# Side-chain swaps in a nanobody against UPF0102 protein EYQ27_14335

The target is UPF0102 protein EYQ27_14335, from Gemmatimonadota.

Target sequence: MAVSPHHGPHALGRRGEQLAIQYLSAAGWTILAGNYRFGRREVDLVVRRAGLIAFVEVKTRAGDGYGRPEDALTWKKRREIEAVAAEYLVRHPVHEAQIRFDVIAIEVGPDRGVTRLEHIEDAWRPGWR

Starting nanobody sequence: QLQLVETGGGLVKPGGSLRLSCVVSGFTLVDYLMAWVRQAPGKELEWVSDITMDSGESYYADSVKGRFTISTDNAKNTLYLQMSSLKPEDTAVYYCARIEFSGGKAHVYWGQGTQVTVSS

Structure prediction before any mutation:
């Protein structure tokens, strides 16, 4: 697939999501859904490995950006992902599964090379501030 | 003992209105996601509306947006669904649900459901 040269958050975010899918697939995860939406709410990835379902948000930043990519995940966004997860689990036949909320943090250098990719497992638990 | 009890269902003509109530006992509504979910005969569950108790933020399925309103009365530990401009397609069993994440699992607490029938 040809990648359009975009100069904005959408192009960087799409690249980050593609990198995350490649990483998760190589690590043995099955991708259940990409860009899973429920109204205006969305989560970047829903993935499964054995009896574990993870709802994964991908945060990507250019290398000279301020702060770590995962620091941009707001309380409101976490609540949004929790609501999407609730809807997903009610509508899809999943029983006895462990549930986790993960972040994949990606930093990309000036040459579009990845300078950091970190899978932050269990990045938050619902109800924490 | 945790319980969710739905009431307010019934038979109504197209264009009519109903208000569903869900009385919750055994916990408070604060800091939880509460939802209305419906199931028409022979169909999959459909998420109708939800409300996040700490923010008051609400969601509606496209099929009901503009016709249904979700609300709460925390003093009465009650969740409401005000339904108006009802259509035959709204015929279903309506469930009140509480979704709680703890212990690394999602826990969904359901009421018994209340039947809504929209028919001439």
């Amino acid at each position: 697939m040809a990648v359009s040269p975009h100069h904005g958050p959408h192009a960087l975010g799409r690249r980050g999501e593609q990198l995350a899918i490649q990483y998760l697939s190589a690590a043995g995860w099955t991708i259940l859904a990409g860009n899973y939406r429920f109204g205006r709410r969305e989560v970047d990835l829903v993935v499964r490995r054995a009896g574990l379902i993870a709802f994964v948000e991908v945060k990507t930043r250019a290398g000279d950006g301020y702060g770590r990519p995962e620091d941009a995940l707001t309380w409101k966004k976490r609540r949004e992902i929790e609501a999407v997860a609730a809807e997903y689990l009610v509508r899809h036949p999943v029983h006895e599964a462990q549930i986790r909320f993960d972040v994949i943090a990606i930093e990309v250098g000036p040459d579009r090379g990845v300078t950091r990719l970190e899978h932050i497992e269990d990045a938050w638990r619902p109800g924490w501030r | 003992q945790l319980q969710l009890v739905e009431t307010g269902g019934g038979l109504v003509k197209p264009g009519g209105s109903l208000r569903l109530s869900c009385v919750v006992s055994g916990f408070t509504l604060v800091d939880y996601l509460m939802a209305w979910v419906r199931q028409a005969p022979g169909k999959e569950l459909e998420w109708v509306s939800d409300i996040t108790m700490d923010s008051g933020e609400s969601y509606y399925a496209d099929s009901v947006k503009g016709r249904f309103t979700i609300s709460t009365d925390n003093a009465k530990n009650t969740l409401y669904l005000q339904m108006s401009s009802l259509k035959p397609e709204d015929t279903a069993v309506y469930y009140c649900a509480r979704i709680e994440f703890s212990g690394g699992k999602a826990h969904v607490y359901w009421g018994q459901g209340t039947q809504v029938t929209v028919s001439s």

Every structure and binding outcome here is computed rather than measured.

## Mutant 1: F101R

The interaction made by the F101R variant is predicted to lose much of its strength against the starting design. The binder's Phe101, in CDR3, packs against target Glu82, Ala85, Ala86, Ile99, Phe101 and Pro126. With arginine, no reliable binding pose emerges, probably because this largely nonpolar pocket accommodates a charge poorly. Phenylalanine stays.

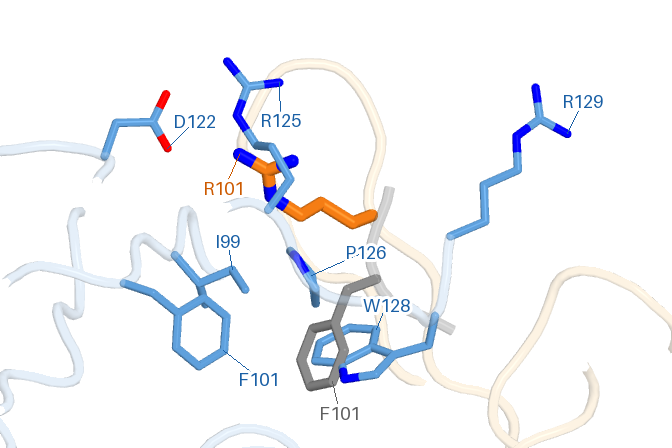
F101R, with the old side chain in gray, the new one in orange, and target residues including Ile99, Phe101 and Pro126 in blue. These views use one predicted model apiece and draw its polar contacts as dashes; the text counts only contacts that most of the models share.

## Mutant 2: A106K

The A106K form of the binder is expected to grip the target far less tightly. Ala106, in CDR3, only grazes target Leu89 and Ile99, and the lysine mutant cannot be placed with confidence. A long, charged side chain seems ill suited to these hydrophobic neighbours, and the swap is dropped.

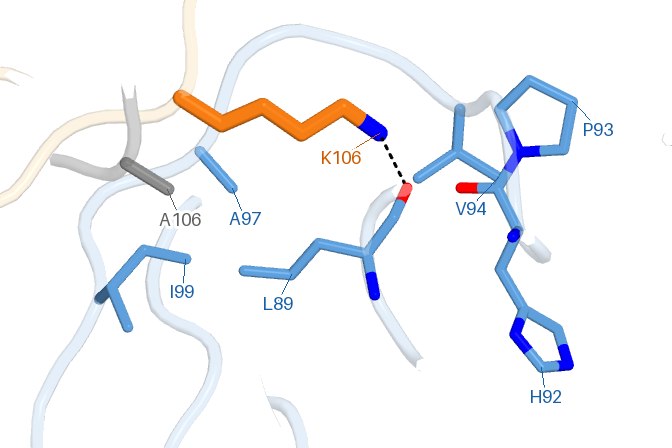
A106K, shown with target Leu89, Val94, Ala97 and Ile99.

## Mutant 3: L33N

Introduced into this binder, L33N is a predicted setback for binding. Leu33, in CDR1, rests against Ala83 on a target helix, whereas asparagine leaves the pose uncertain. A polar amide is presumably a poorer partner for alanine's methyl group, so leucine remains.

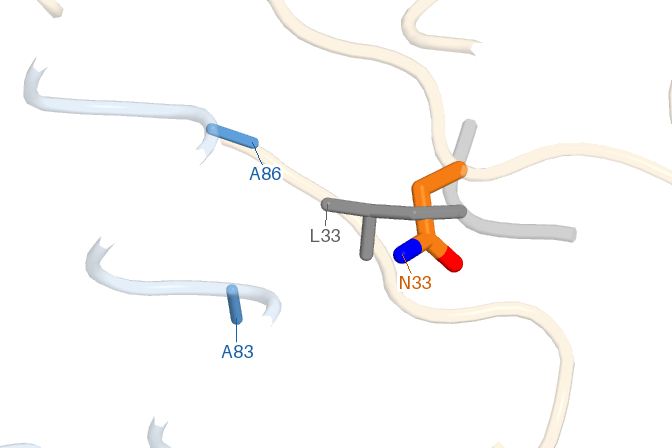
L33N beside target Ala83 and Ala86.

## Mutant 4: E57T

In the prediction, E57T seems binding-neutral. Glu57, in CDR2, brushes target Lys76, and threonine makes no lasting contact. There is apparently little to lose here, and the starting design remains the running best.

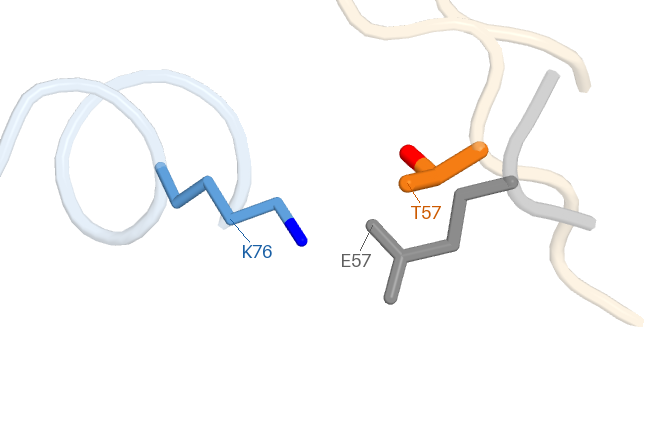
E57T, shown with target Lys76.

## Mutant 5: D54E

The modelled interaction of the D54E variant keeps about the strength of the running best. Asp54, in CDR2, just reaches target Trp75, while the longer glutamate packs against target Arg129 and forms a salt bridge with it. The added contact brings no evident benefit, and the swap is left behind.

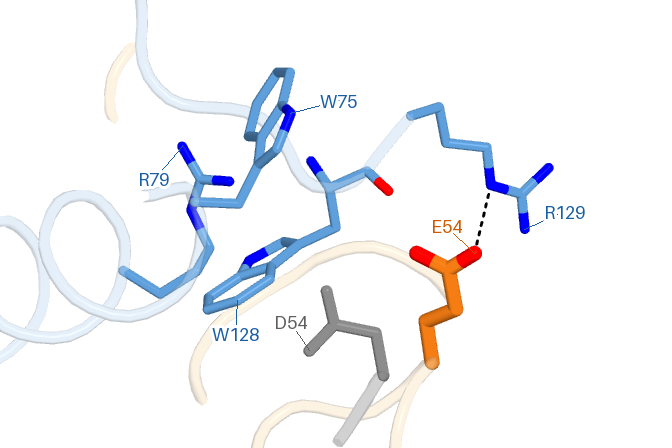
D54E among target Trp75, Arg79, Trp128 and Arg129.

## Mutant 6: S55V

The S55V form is predicted to grip the target more tightly. Ser55, in CDR2, has no stable partner, but valine packs against Trp75, Lys76 and Arg79 on the target helix. Its methyl groups plausibly suit the indole ring and the hydrocarbon stems of the two basic residues.

Elsewhere, binder Tyr32, Leu33 and Ala61 gain contacts with target Arg129, Trp128 and Phe38, respectively, while binder Lys105 loses its salt bridge to target Glu96. This mutant becomes the running best.

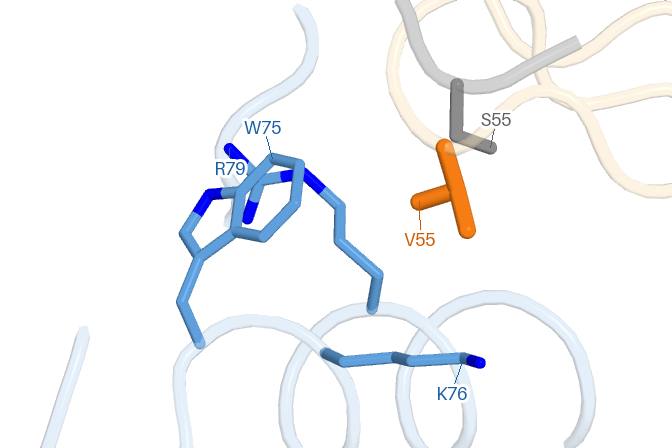
S55V beside target Trp75, Lys76 and Arg79.

## Mutant 7: A106L

Added to the running best, A106L is a computed improvement for binding. Where the binder's alanine hardly reaches the target, leucine packs against target Ala86 and Leu89. Given the lysine result, extra reach appears useful when it is nonpolar.

Binder Phe101 also gains contact with target Leu89, and binder Lys105 recovers its salt bridge, although binder Ile99 parts from target Ala86. A106L is carried forward with S55V.

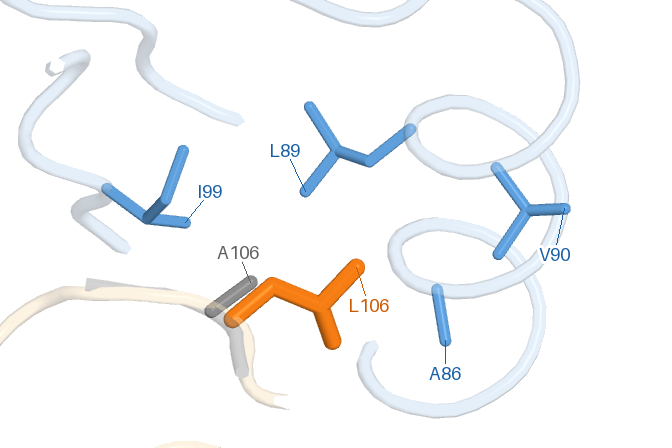
A106L with target Ala86, Leu89, Val90 and Ile99.

## Mutant 8: Y59R

Y59R seems to hurt predicted binding badly. In the running best, Tyr59 of CDR2 lies against target Phe38, Arg40 and Arg41 and hydrogen-bonds to target Glu80. Arginine yields no trustworthy pose, likely because the two target arginines repel it. The swap is discarded.

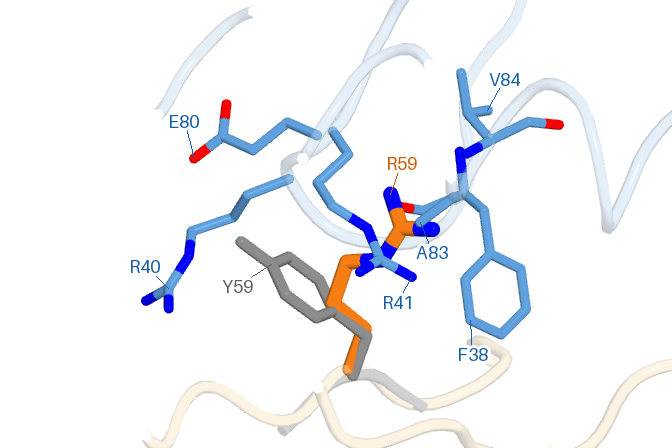
Y59R laid onto the earlier design's pose, with target Phe38, Arg40, Arg41 and Glu80.

## Mutant 9: L106Y

The L106Y variant's computed interaction is far weaker than that of the running best. Binder Leu106 sits against target Ala86 and Leu89, but tyrosine gives no dependable pose. Its rigid ring and polar hydroxyl may be more than the site can accept, so leucine stays.

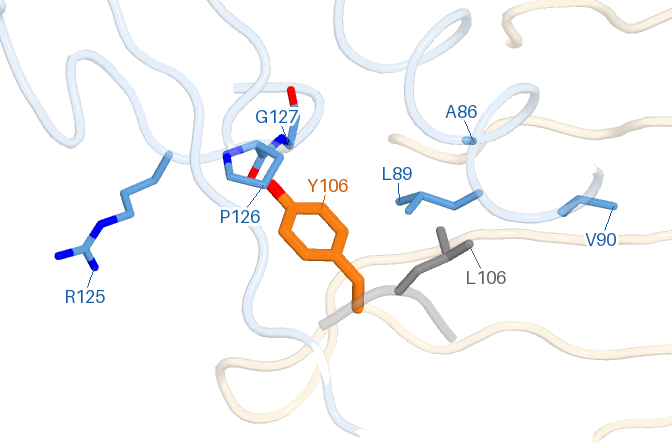
L106Y laid onto the earlier design's pose, with target Ala86, Leu89, Val90 and Pro126.

## Mutant 10: F101L

The F101L form is modelled as gripping the target much less tightly. Leucine retains the binder phenylalanine's contacts with target Ile99, Phe101 and Pro126 but loses those with helix residues Glu82, Ala85, Ala86 and Leu89.

The pose also shifts. Binder Leu33 moves from target Ala83 to Phe38, Ala86 and Glu87, while framework residues Leu45 and Trp47 leave target Val90 and Phe38, respectively. Hydrophobicity alone appears insufficient, with the full ring needed to span the pocket. Phenylalanine is retained.

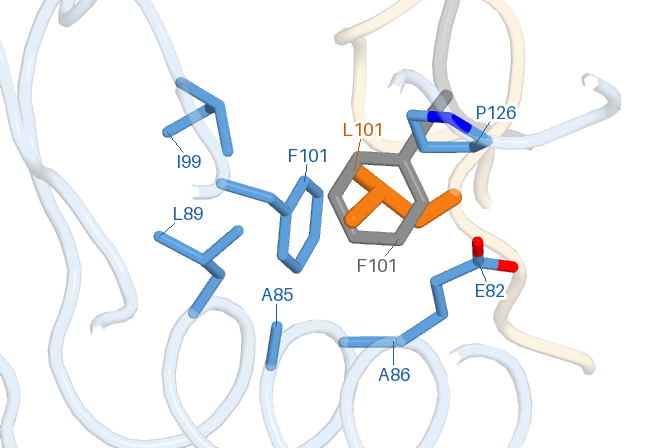
F101L among target Glu82, Ala85, Ala86, Leu89, Ile99, Phe101 and Pro126.

## Mutant 11: L106G

Introduced into this binder, L106G is a large setback for expected binding. Glycine trades leucine's packing against target Ala86 and Leu89 for a backbone hydrogen bond with target Ala97. Binder Ile99 regains target Ala86 and binder Glu57 escapes the nearby charge of target Glu80, but binder Ala61 loses target Phe38. Lost packing and a more flexible loop probably outweigh the gains, and Leu106 remains in the binder.

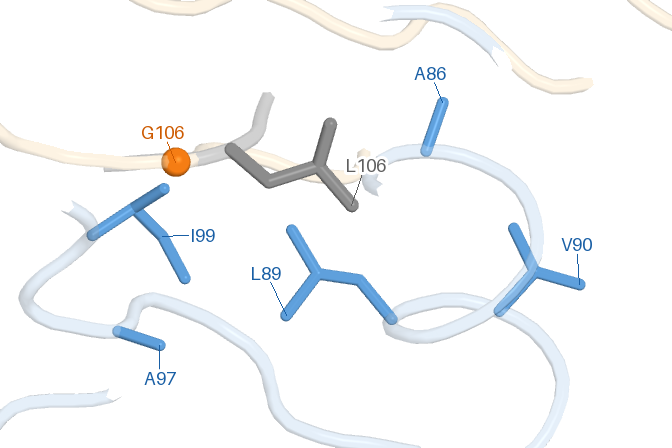
L106G with target Ala86, Leu89 and Ala97.

## Mutant 12: Y59E

By computation, Y59E seems to help binding. Glutamate gives up the binder tyrosine's hydrogen bond to target Glu80 but still packs against target Phe38, Arg40 and Arg41, now joined by Gly39. It also forms a salt bridge with target Arg40 and a hydrogen bond to that residue's backbone, while binder Asp54 settles against target Trp75.

The opposite results for arginine and glutamate suggest that this basic patch rewards a complementary charge. Y59E joins the running best.

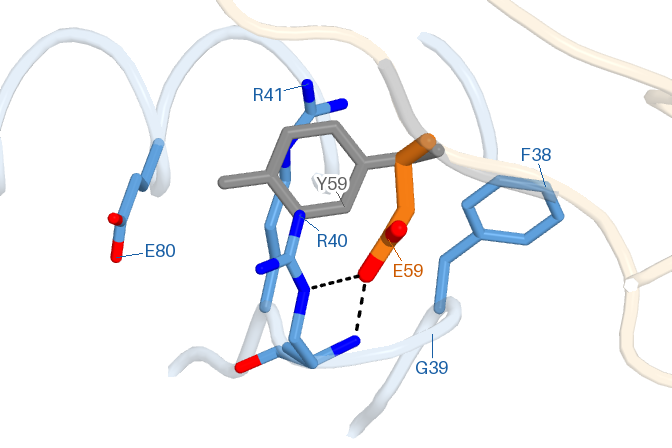
Y59E beside target Phe38, Gly39, Arg40, Arg41 and Glu80.

## Mutant 13: E57Q

The E57Q variant's interaction is predicted to roughly match the running best in strength. Binder Glu57 now forms a salt bridge with target Lys76 but also lies near target Glu80. Glutamine only skims these residues and target Arg41. Removing an attraction and a repulsion together may cancel out, and glutamate stays.

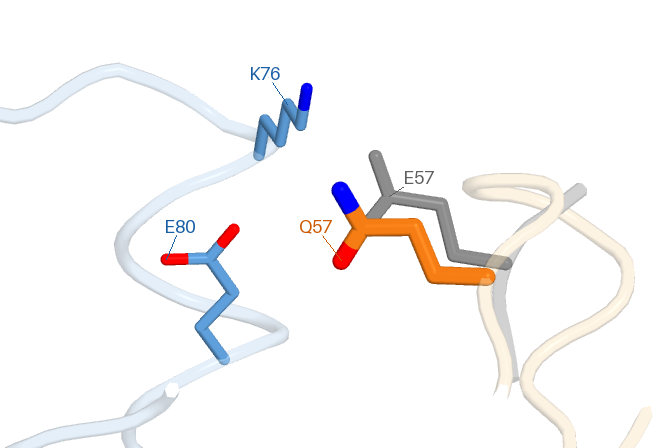
E57Q with target Lys76 and Glu80.

## Mutant 14: K105D

The K105D form is expected to hold the target far less tightly. Lys105, in CDR3, forms a salt bridge with target Glu96, and aspartate leaves no convincing pose. Repulsion between the two acids is the likely cause. The running best is unchanged.

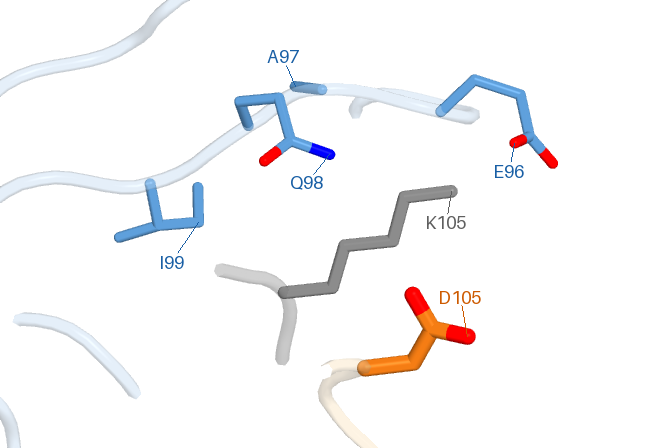
K105D laid onto the earlier design's pose, with target Glu96, Ala97, Gln98 and Ile99.

## Mutant 15: D50I

Placed in this binder, D50I is a major setback for modelled binding. Asp50, in CDR2, forms a salt bridge with target Arg41, whereas isoleucine packs against target Phe38 and Ala83. Binder Thr52 and Trp110 gain contacts with target Arg79 and Val90, respectively, and binder Phe101 loses target Leu89. Binder Glu59 picks up a salt bridge to target Arg41, but apparently cannot substitute for the aspartate, which is kept.

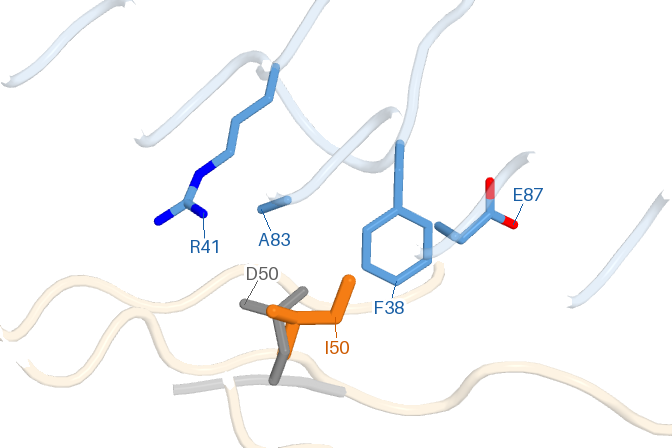
D50I among target Phe38, Arg41, Ala83 and Glu87.

## Mutant 16: D54R

D54R seems neutral for predicted binding. Binder Asp54 now packs against target Trp75 and forms a salt bridge with target Arg79, and arginine preserves only the packing. Together with D54E, this suggests that charge matters little here. The swap is not adopted.

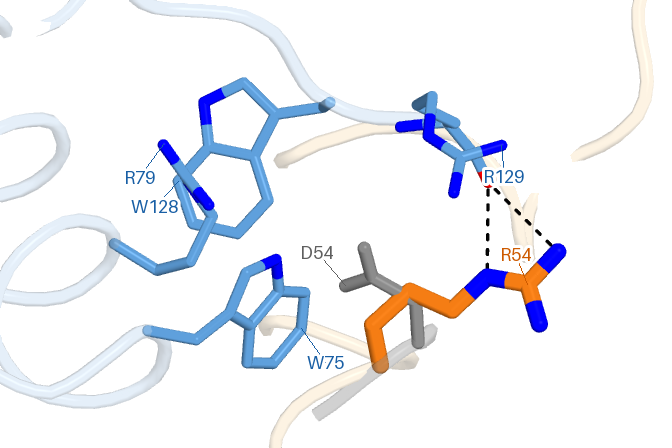
D54R with target Trp75, Arg79, Trp128 and Arg129.

## Mutant 17: K105S

The computed interaction of the K105S variant stays about as strong as that of the running best. Serine loses the salt bridge to target Glu96 and only brushes target Ala97, Gln98 and Ile99, while binder Phe101 loses contact with target Leu89. The bridge therefore looks dispensable, which supports repulsion as the explanation for K105D. Lysine stays.

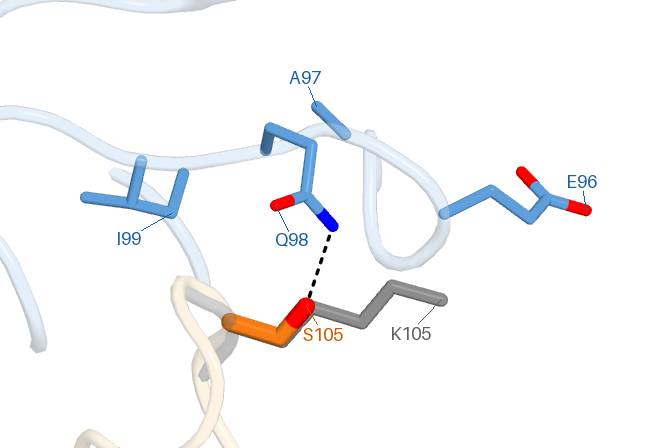
K105S beside target Glu96, Ala97, Gln98 and Ile99.

## The design with S55V, Y59E and A106L

The best design overall carries S55V, Y59E and A106L. It has a confidently modelled interface and is predicted to bind far better than the start.

Final sequence: QLQLVETGGGLVKPGGSLRLSCVVSGFTLVDYLMAWVRQAPGKELEWVSDITMDVGESEYADSVKGRFTISTDNAKNTLYLQMSSLKPEDTAVYYCARIEFSGGKLHVYWGQGTQVTVSS

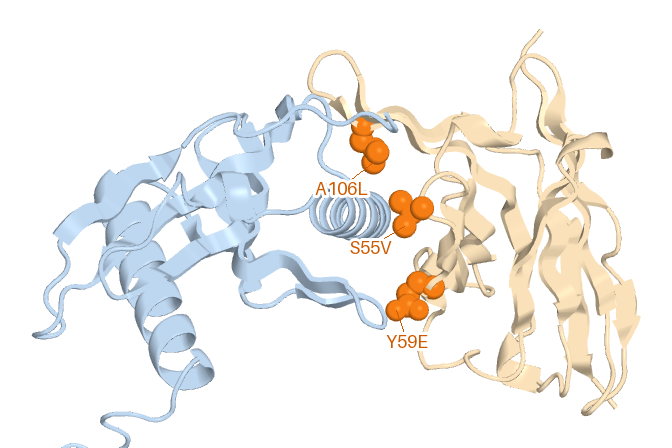
The whole final complex, with the target in pale blue, the binder in pale orange and the side chains that differ from the start as orange spheres.

## What this target wants from a binder

Along the target helix, the predictions favor well-fitted nonpolar side chains: the binder's Phe101 bridging helix and strand, Leu106 against target Ala86 and Leu89, Leu33 against target Ala83, and Val55 beside target Trp75. Opposite target Arg40 and Arg41, they favor the acidic binder residues Glu59 and Asp50.

They disfavor arginine or leucine at binder position 101, lysine, tyrosine or glycine at 106, and asparagine at 33. They also argue against replacing the acid at 50 with a hydrophobic residue, or introducing a positive charge at 59 or a negative one at 105. Binder positions 54 and 57 tolerate the swaps tried, and 105 accepts serine, so a modelled salt bridge alone does not show that a residue carries the interface.